The binder covered a surface of loops and short strand segments on a SHOCT domain-containing protein from Fusobacterium, where hydrophobic side chains and prolines lay beside a few charged and polar groups.

Target sequence: MGFMTVDELKSFAKSKGIILPPLQSKKYFTSIISELKEDEELLFFCQAKEGKTDGTFLLTSKRVSFLKIAFLSGVSSVSMSIDKINSISKKKGMLTGELEIWDNSGKVIYSMPSGYLDEIERYINQAKNNASGPAPTINQISAADEILKFKNLLDQGIINQEEFDKKKKELLGV

The starting design was a helical minibinder of 75 residues: SLEKEKDKLVKEAKEVVKEDGEEPMNKLNRLLIDLIYADQLVKDPKFKKVIKKNIKQFEEYIKIAEKKKIKRANQ

Computed backbone of the complex, before any changes:
Amino acid sequence: MGFMTVDELKSFAKSKGIILPPLQSKKYFTSIISELKEDEELLFFCQAKEGKTDGTFLLTSKRVSFLKIAFLSGVSSVSMSIDKINSISKKKGMLTGELEIWDNSGKVIYSMPSGYLDEIERYINQAKNNASGPAPTINQISAADEILKFKNLLDQGIINQEEFDKKKKELLGV
Amino acid sequence: SLEKEKDKLVKEAKEVVKEDGEEPMNKLNRLLIDLIYADQLVKDPKFKKVIKKNIKQFEEYIKIAEKKKIKRANQ
Repeated sequence: MGFMTVDELKSFAKSKGIILPPLQSKKYFTSIISELKEDEELLFFCQAKEGKTDGTFLLTSKRVSFLKIAFLSGVSSVSMSIDKINSISKKKGMLTGELEIWDNSGKVIYSMPSGYLDEIERYINQAKNNASGPAPTINQISAADEILKFKNLLDQGIINQEEFDKKKKELLGV
Repeated sequence: SLEKEKDKLVKEAKEVVKEDGEEPMNKLNRLLIDLIYADQLVKDPKFKKVIKKNIKQFEEYIKIAEKKKIKRANQ
């Protein structure tokens, strides 16, 4: 089980305004956590549809993934690396919208609540920029958001308490 | 209209509850998420009350479907 707990994933969802599936199971959350790799950061997730298939859209600092979590047969996923994404387009309906993601081999279309589309596009564009060069200036990211990011790293065991405390003081200017 | 979209969601959920298997449960989750999102968009208190009533009805349908899954697994 990865670096994040189920309670931390629930807190992450709340902080992002993500509507969790009402029929939640431990398997739903542990499957998402198990999909995360140690060298990537969770940026967003939500219930979505790809074609006729209902599943979980998962966005990390490295990739976009669509998870199908089955009660009996386990978890299957299809991933696309962010550095392979050529373009993104959005089609917003009243309740649902479509996120179209293009790479060299074709496109994938995800249907999800329309309110998520702008935020997801922003995260993907930021992740592409971080992969190709220096990060944007710090005034685009609040100190509180950055502290939460490092708290997630602490909880995942990637950094220790001393490293977290040092970075927290740096971000708060103390 | 949001009222027509809400009516479509409720109608679809009633049909999905009759189905067996894991795909219907995933569909119910997705439909209920759409309904919860609709509640966030609506400002009219009367319409929000209707949506919240539908959400509670959906939750009952999900409980029924979950019990069917457990019962079937024990067979």

All structures and binding effects described here were computed, and none has been tested in the lab. Each variant was compared with the parent sequence, meaning the best design up to that point, and every swap was made in the binder.

## Ser1 to glutamate

Glutamate in place of Ser1 reduced predicted binding. The serine, at the binder's N-terminal tip, had only grazed the target's Met94, yet the variant could not be placed reliably on the target. So faint a contact did not explain the loss.

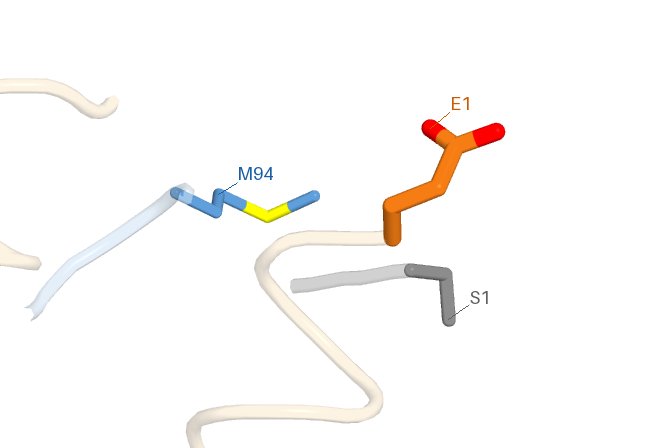
Glutamate in place of Ser1 near target Met94, with the old side chain in gray, the new one in orange and the target in blue. Here and below, any dashes link polar atoms that lie close in one sampled model; the text follows the consensus of the predictions, so the two can differ.

## Leu41 to proline

Proline in place of Leu41 was predicted to be severely damaging. The leucine, in the second helix, had just brushed the target's Met94 and Leu95, and no dependable complex emerged after the swap. Proline lacks the backbone NH that helices use for hydrogen bonding, so it may have distorted the main binding helix.

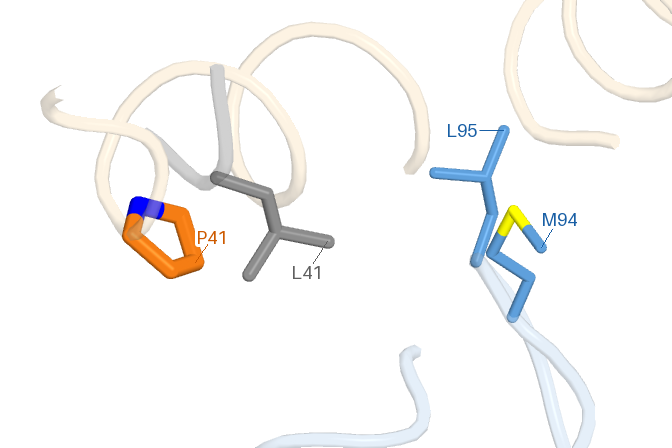
Proline in place of Leu41, beside target Met94 and Leu95.

## Lys27 to arginine

Arginine in place of Lys27 greatly improved predicted binding. From the second helix, the lysine had scarcely reached the target's Asp54, whereas arginine formed a salt bridge with it and a hydrogen bond to the backbone of target Lys52. Contacts also shifted elsewhere, with binder Glu59 meeting target Leu23 and binder Asn29 losing its hydrogen bond there, so arginine's own bonds were not necessarily the cause. The swap was carried forward.

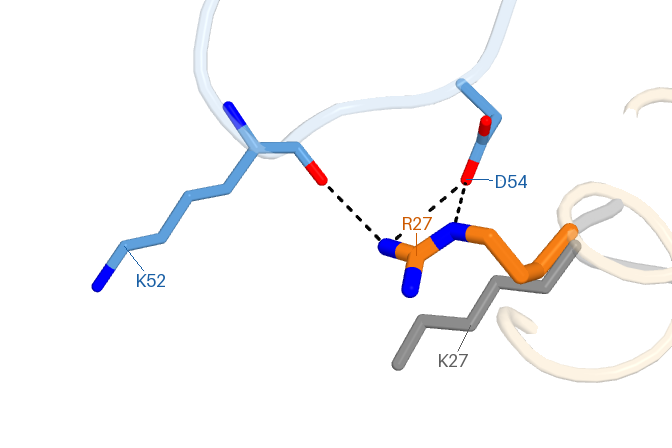
Arginine in place of Lys27, with target Lys52 and Asp54.

## Met25 to valine and Glu59 to lysine

Valine in place of Met25, together with lysine in place of Glu59, was computed to be favorable. Neither residue at position 25, in the second helix, held a consistent target contact. In the third helix, Glu59 had rested against the target's Leu23, and lysine reached both Leu23 and Pro22. That wider contact may have helped, but the swaps were not tested separately. Both joined the parent sequence.

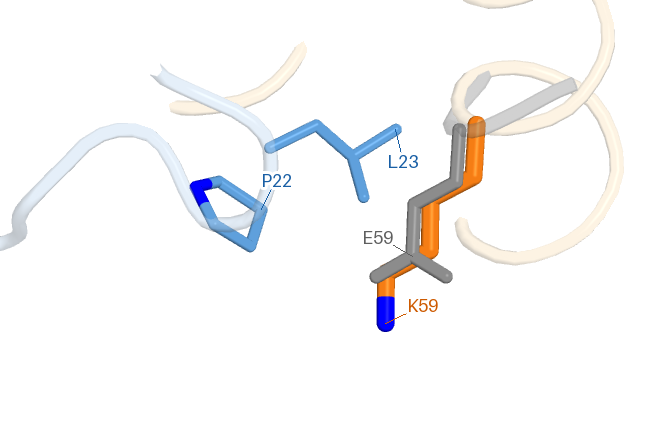
Lysine in place of Glu59, with target Pro22 and Leu23.

## Ile36 to glycine

With glycine in place of Ile36, predicted binding was sharply reduced. The isoleucine had linked the second helix to the target's Ile19 and Pro22, and without it the binder's position became uncertain. Glycine offers no side chain for hydrophobic packing and also loosens helices, either of which could account for the result.

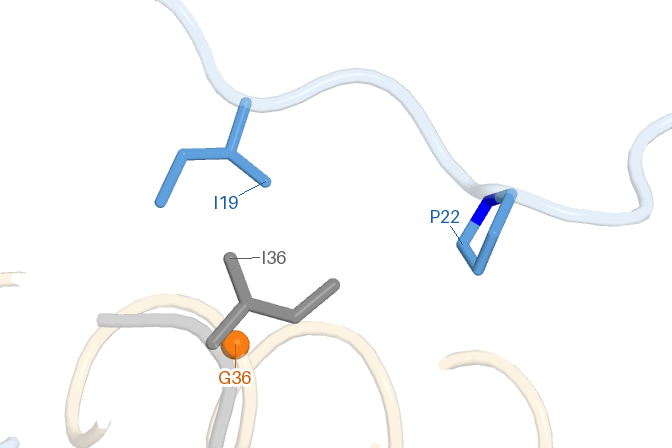
Glycine in place of Ile36, with target Ile19 and Pro22.

## Asn26 to tyrosine and Asn29 to leucine

Combining tyrosine in place of Asn26 with leucine in place of Asn29 was computed to be highly unfavorable. In the second helix, Asn26 had lightly touched the target's Asp54 and Ile69, while Asn29 lay against its Pro21. The variant had no trustworthy binding arrangement. Larger, less polar side chains may fit poorly here, though neither swap could be blamed alone.

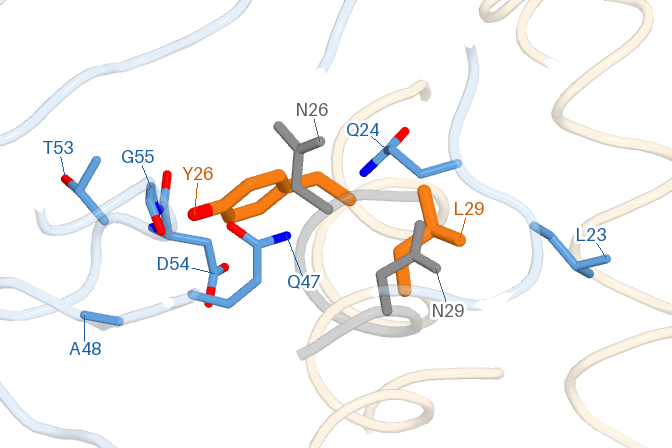
Tyrosine in place of Asn26 and leucine in place of Asn29, overlaid on the earlier design's pose near target Leu23, Gln24, Gln47 and Asp54.

## Asn29 to tryptophan

Tryptophan in place of Asn29 strongly reduced predicted binding. Asparagine had fitted against the target's Pro21, but the variant gave no convincing complex. The large indole ring probably needed more room than this target loop allowed.

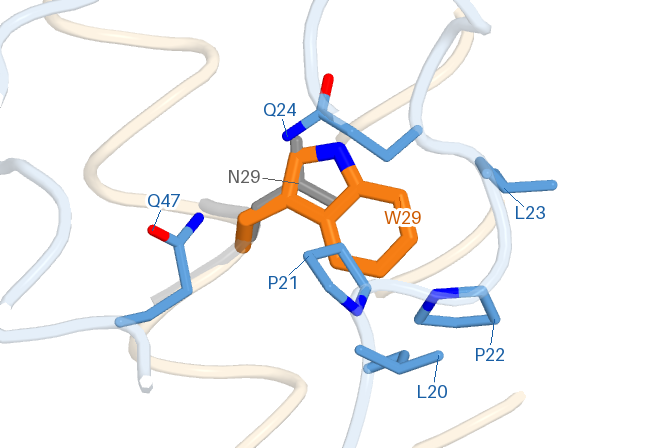
Tryptophan in place of Asn29, overlaid on the earlier design's pose beside target Leu20 through Gln24 and Gln47.

## Ile62 to arginine

Arginine in place of Ile62 was predicted to be very damaging. The third-helix isoleucine had packed against the target's Leu23, and arginine instead hydrogen-bonded to that residue's backbone. Among other shifts, binder Arg27 lost its bond to target Lys52. A polar bond was apparently a poor substitute for hydrophobic packing against leucine.

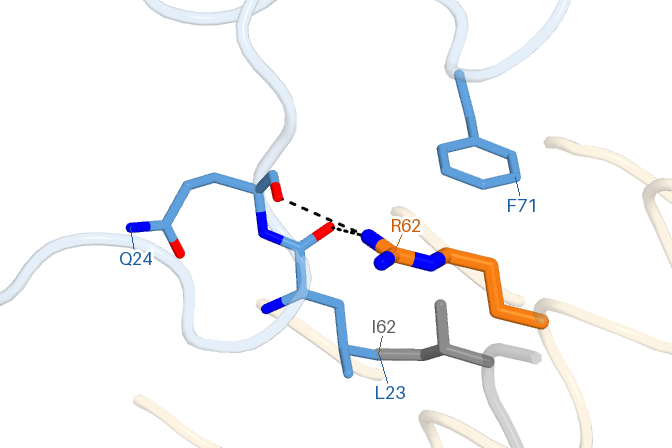
Arginine in place of Ile62, with the old binder overlaid on the new pose near target Leu23, Gln24 and Phe71.

## Ala38 to aspartate

Aspartate in place of Ala38 reduced predicted binding by a wide margin. The alanine's methyl group, on the second helix, had sat against the target's Leu95, and the variant could not be positioned with confidence. Pressing a charge against leucine would likely strip away its water without supplying a polar partner.

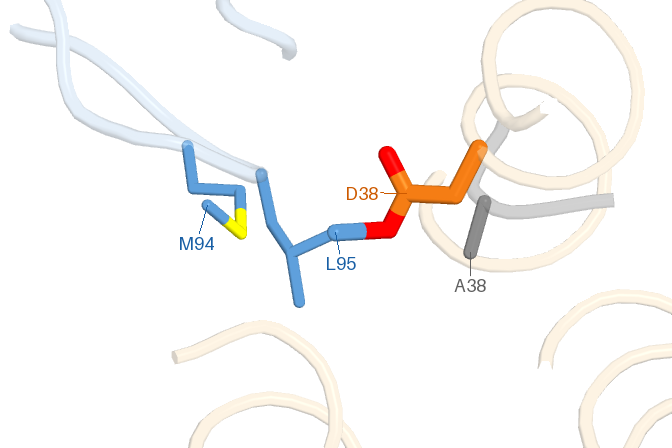
Aspartate in place of Ala38, with target Met94 and Leu95.

## Ser1 to alanine and Ala73 to arginine

Alanine in place of Ser1, paired with arginine in place of Ala73, was computed to be unfavorable. Ala1 made fuller contact with the target's Met94 than serine had. Near the end of the third helix, however, Ala73 had touched target Phe71 and Leu72, and arginine kept only Leu72. That loss may have outweighed the gain, although the separate effects remained unknown.

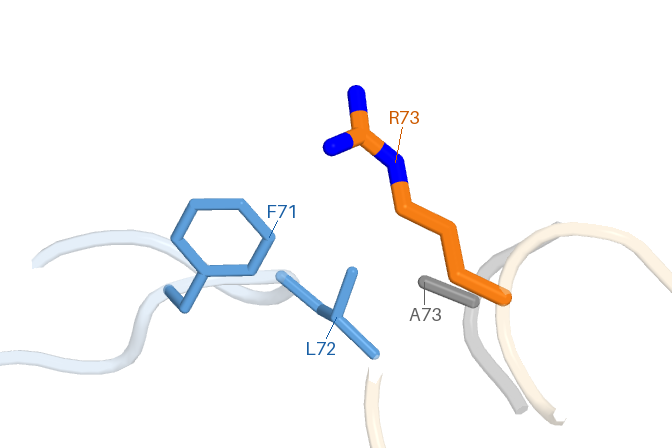
Arginine in place of Ala73, with target Phe71 and Leu72.

## Tyr37 to phenylalanine

Phenylalanine in place of Tyr37 reduced predicted binding. This second-helix tyrosine had nestled among the target's Ile19, Leu95, Pro113 and Gly115, hydrogen-bonding to the Gly115 backbone. Phenylalanine kept Ile19 and Pro113 and gained target Tyr116, but lost Leu95 and Gly115. Since the side chains differ only by a hydroxyl, its hydrogen bond probably helped seat the ring.

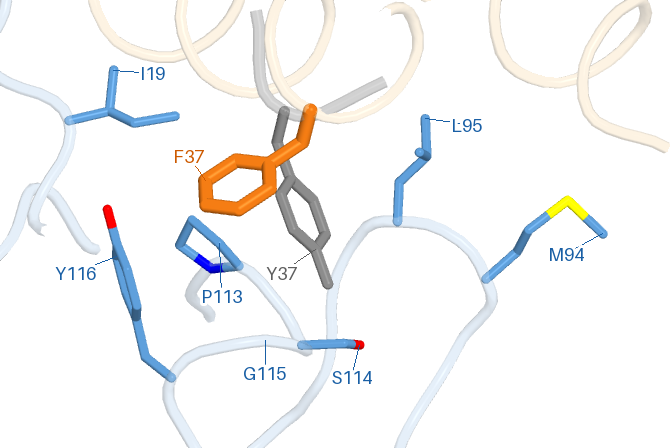
Phenylalanine in place of Tyr37, among target Ile19, Leu95, Pro113, Gly115 and Tyr116.

## Leu41 to phenylalanine

Phenylalanine in place of Leu41 was computed to be strongly unfavorable. Leucine had skimmed the target's Met94 and Leu95, whereas the ring skimmed only Leu95, and binder Glu5 also lost contact with Met94. These modest changes did not explain so large a penalty.

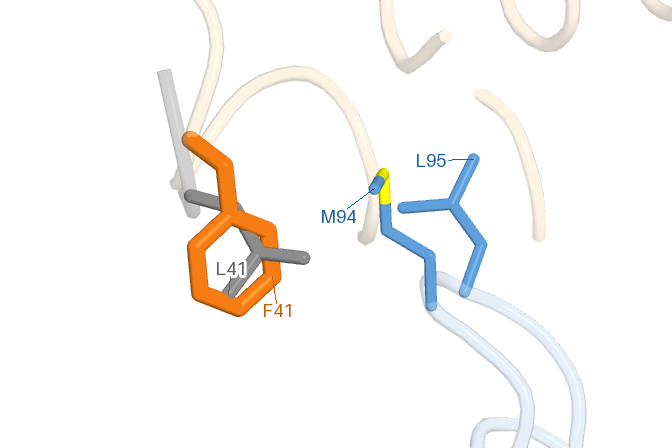
Phenylalanine in place of Leu41, with target Met94 and Leu95.

## Ile33 to valine

Valine in place of Ile33 was predicted to be advantageous. Although a carbon smaller, it kept the second helix's contacts with the target's Ile19, Pro21 and Gln47. Elsewhere, binder Leu9 reached target Leu95, binder Glu22 hydrogen-bonded to the backbone of target Leu72, and binder Arg27 no longer sat near the like charge of target Lys49. The smaller side chain may have let the helix settle more comfortably, and it entered the parent sequence.

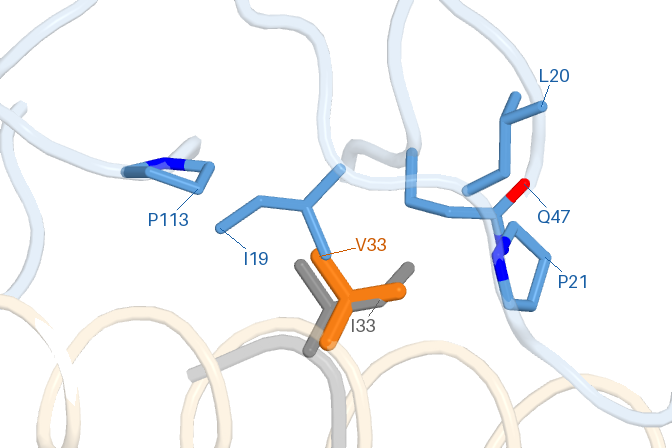
Valine in place of Ile33, with target Ile19, Leu20, Pro21, Gln47 and Pro113.

## Arg30 to methionine

With methionine in place of Arg30, predicted binding was reduced. The second-helix arginine had lain against the target's Ala48, Lys49 and Asp54, forming a salt bridge with the aspartate. Methionine kept those neighbors and added target Gln47, but carried no charge, and binder Asn26 lost a hydrogen bond to the backbone of target Ile69. The salt bridge seemed to be worth more than relief from repulsion by Lys49.

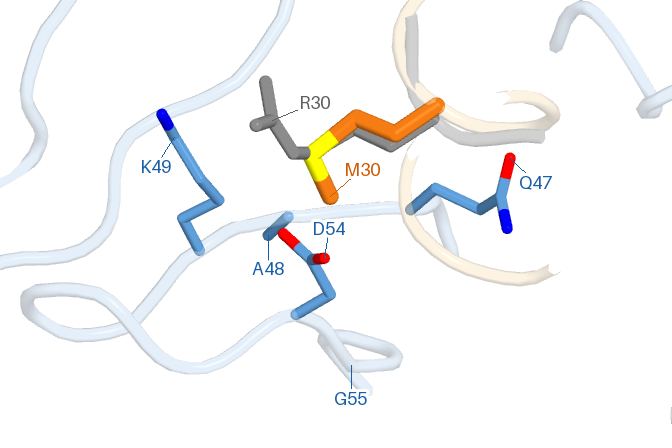
Methionine in place of Arg30, with target Gln47, Ala48, Lys49 and Asp54.

## Arg27 to alanine

Alanine in place of Arg27 left predicted binding essentially unchanged. The salt bridge to target Asp54 and the hydrogen bond to target Lys52 disappeared, while binder Glu12 gained a salt bridge with target Lys49. That pairing may have compensated, or arginine's earlier advantage may have come partly from removing lysine. The parent sequence kept Arg27.

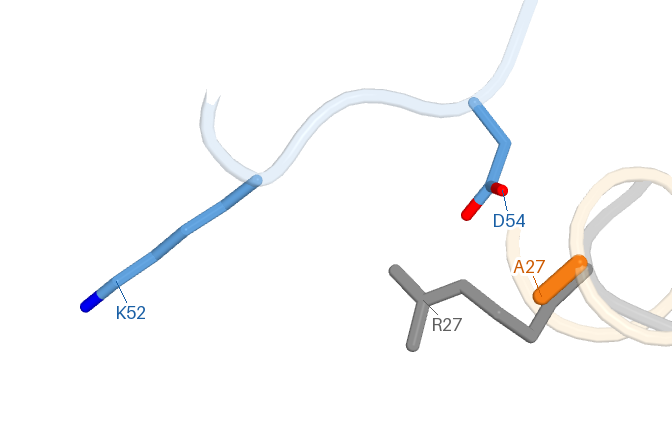
Alanine in place of Arg27, with target Lys52 and Asp54.

## Tyr37 to tryptophan

Tryptophan in place of Tyr37 was predicted to be tolerated, with no clear gain or loss. It still touched the target's Ile19 and Pro113, gave up Leu95, and exchanged the hydrogen bond to the Gly115 backbone for one to target Tyr116. Alongside the phenylalanine result, this suggested that the site suited an aromatic side chain able to donate a hydrogen bond. Tyrosine was retained.

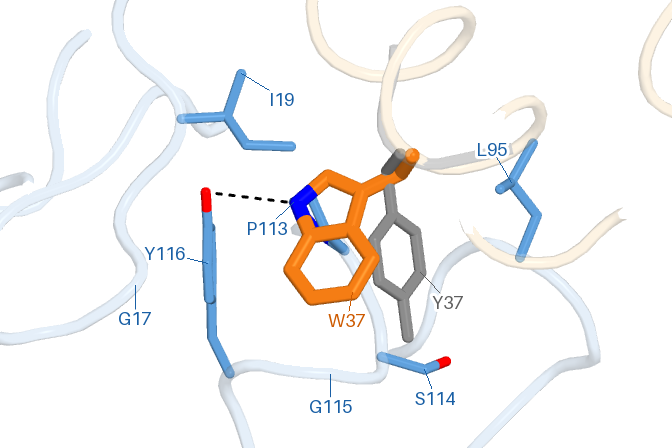
Tryptophan in place of Tyr37, among target Ile19, Leu95, Pro113, Gly115 and Tyr116.

## Lys69 to alanine

Alanine in place of Lys69 improved predicted binding. Both residues touched the target's Phe71 from the third helix, but after the swap the binder's Val25, Glu66 and Ile70 also closed around that ring, while its Ala73 lost contact. Trimming the long, charged side chain plausibly let Phe71 sit more snugly between the helices. The swap was kept.

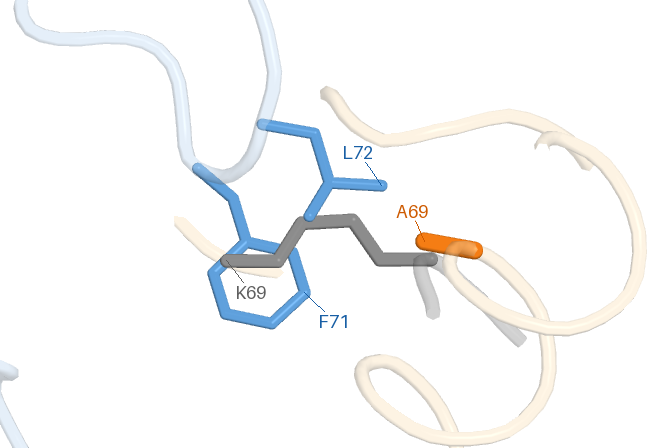
Alanine in place of Lys69, with target Phe71 and Leu72.

## The resulting design

The best design overall carried valine in place of Met25, arginine in place of Lys27, valine in place of Ile33, lysine in place of Glu59 and alanine in place of Lys69. Its predicted binding was greatly improved over the start, and its interface was modeled with confidence.

Final sequence: SLEKEKDKLVKEAKEVVKEDGEEPVNRLNRLLVDLIYADQLVKDPKFKKVIKKNIKQFKEYIKIAEKKAIKRANQ

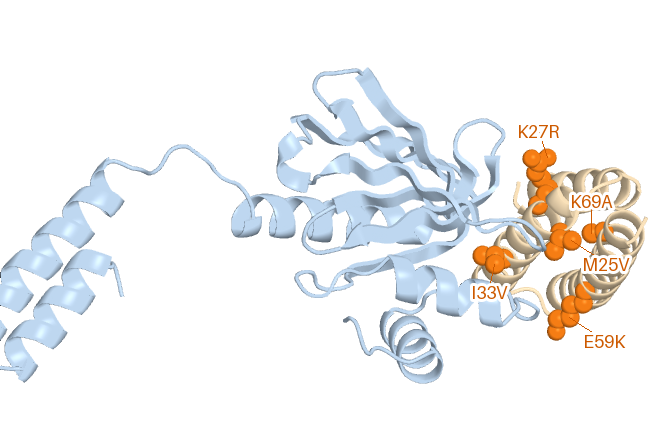
The whole final complex, with the target in pale blue, the binder in pale orange and side chains that differ from the start as orange spheres.

## What this target wants from a binder

The predictions favored an interface carried by the binder's second helix, with closely fitted hydrophobic side chains: Val33 and Ile36 against the target's Ile19 and nearby prolines, and Ala38 against its Leu95. Binder position 37 did best with an aromatic hydrogen-bond donor, either tyrosine or tryptophan. Facing target Asp54, arginine was preferred to methionine at position 30, while at position 27 arginine beat lysine but alanine served about equally well.

On the third helix, the predictions favored hydrophobic Ile62 against target Leu23 and a small residue at position 69 beside target Phe71. The binder's Lys59 and Val25 were supported only as a pair.

The models argued against proline at binder position 41, glycine at 36, bulky rings at 29 or 41, and charges at the hydrophobic contacts made by 38 and 62. Their preference was for an intact binding helix with side chains sized to the space available, even when that meant choosing a smaller one.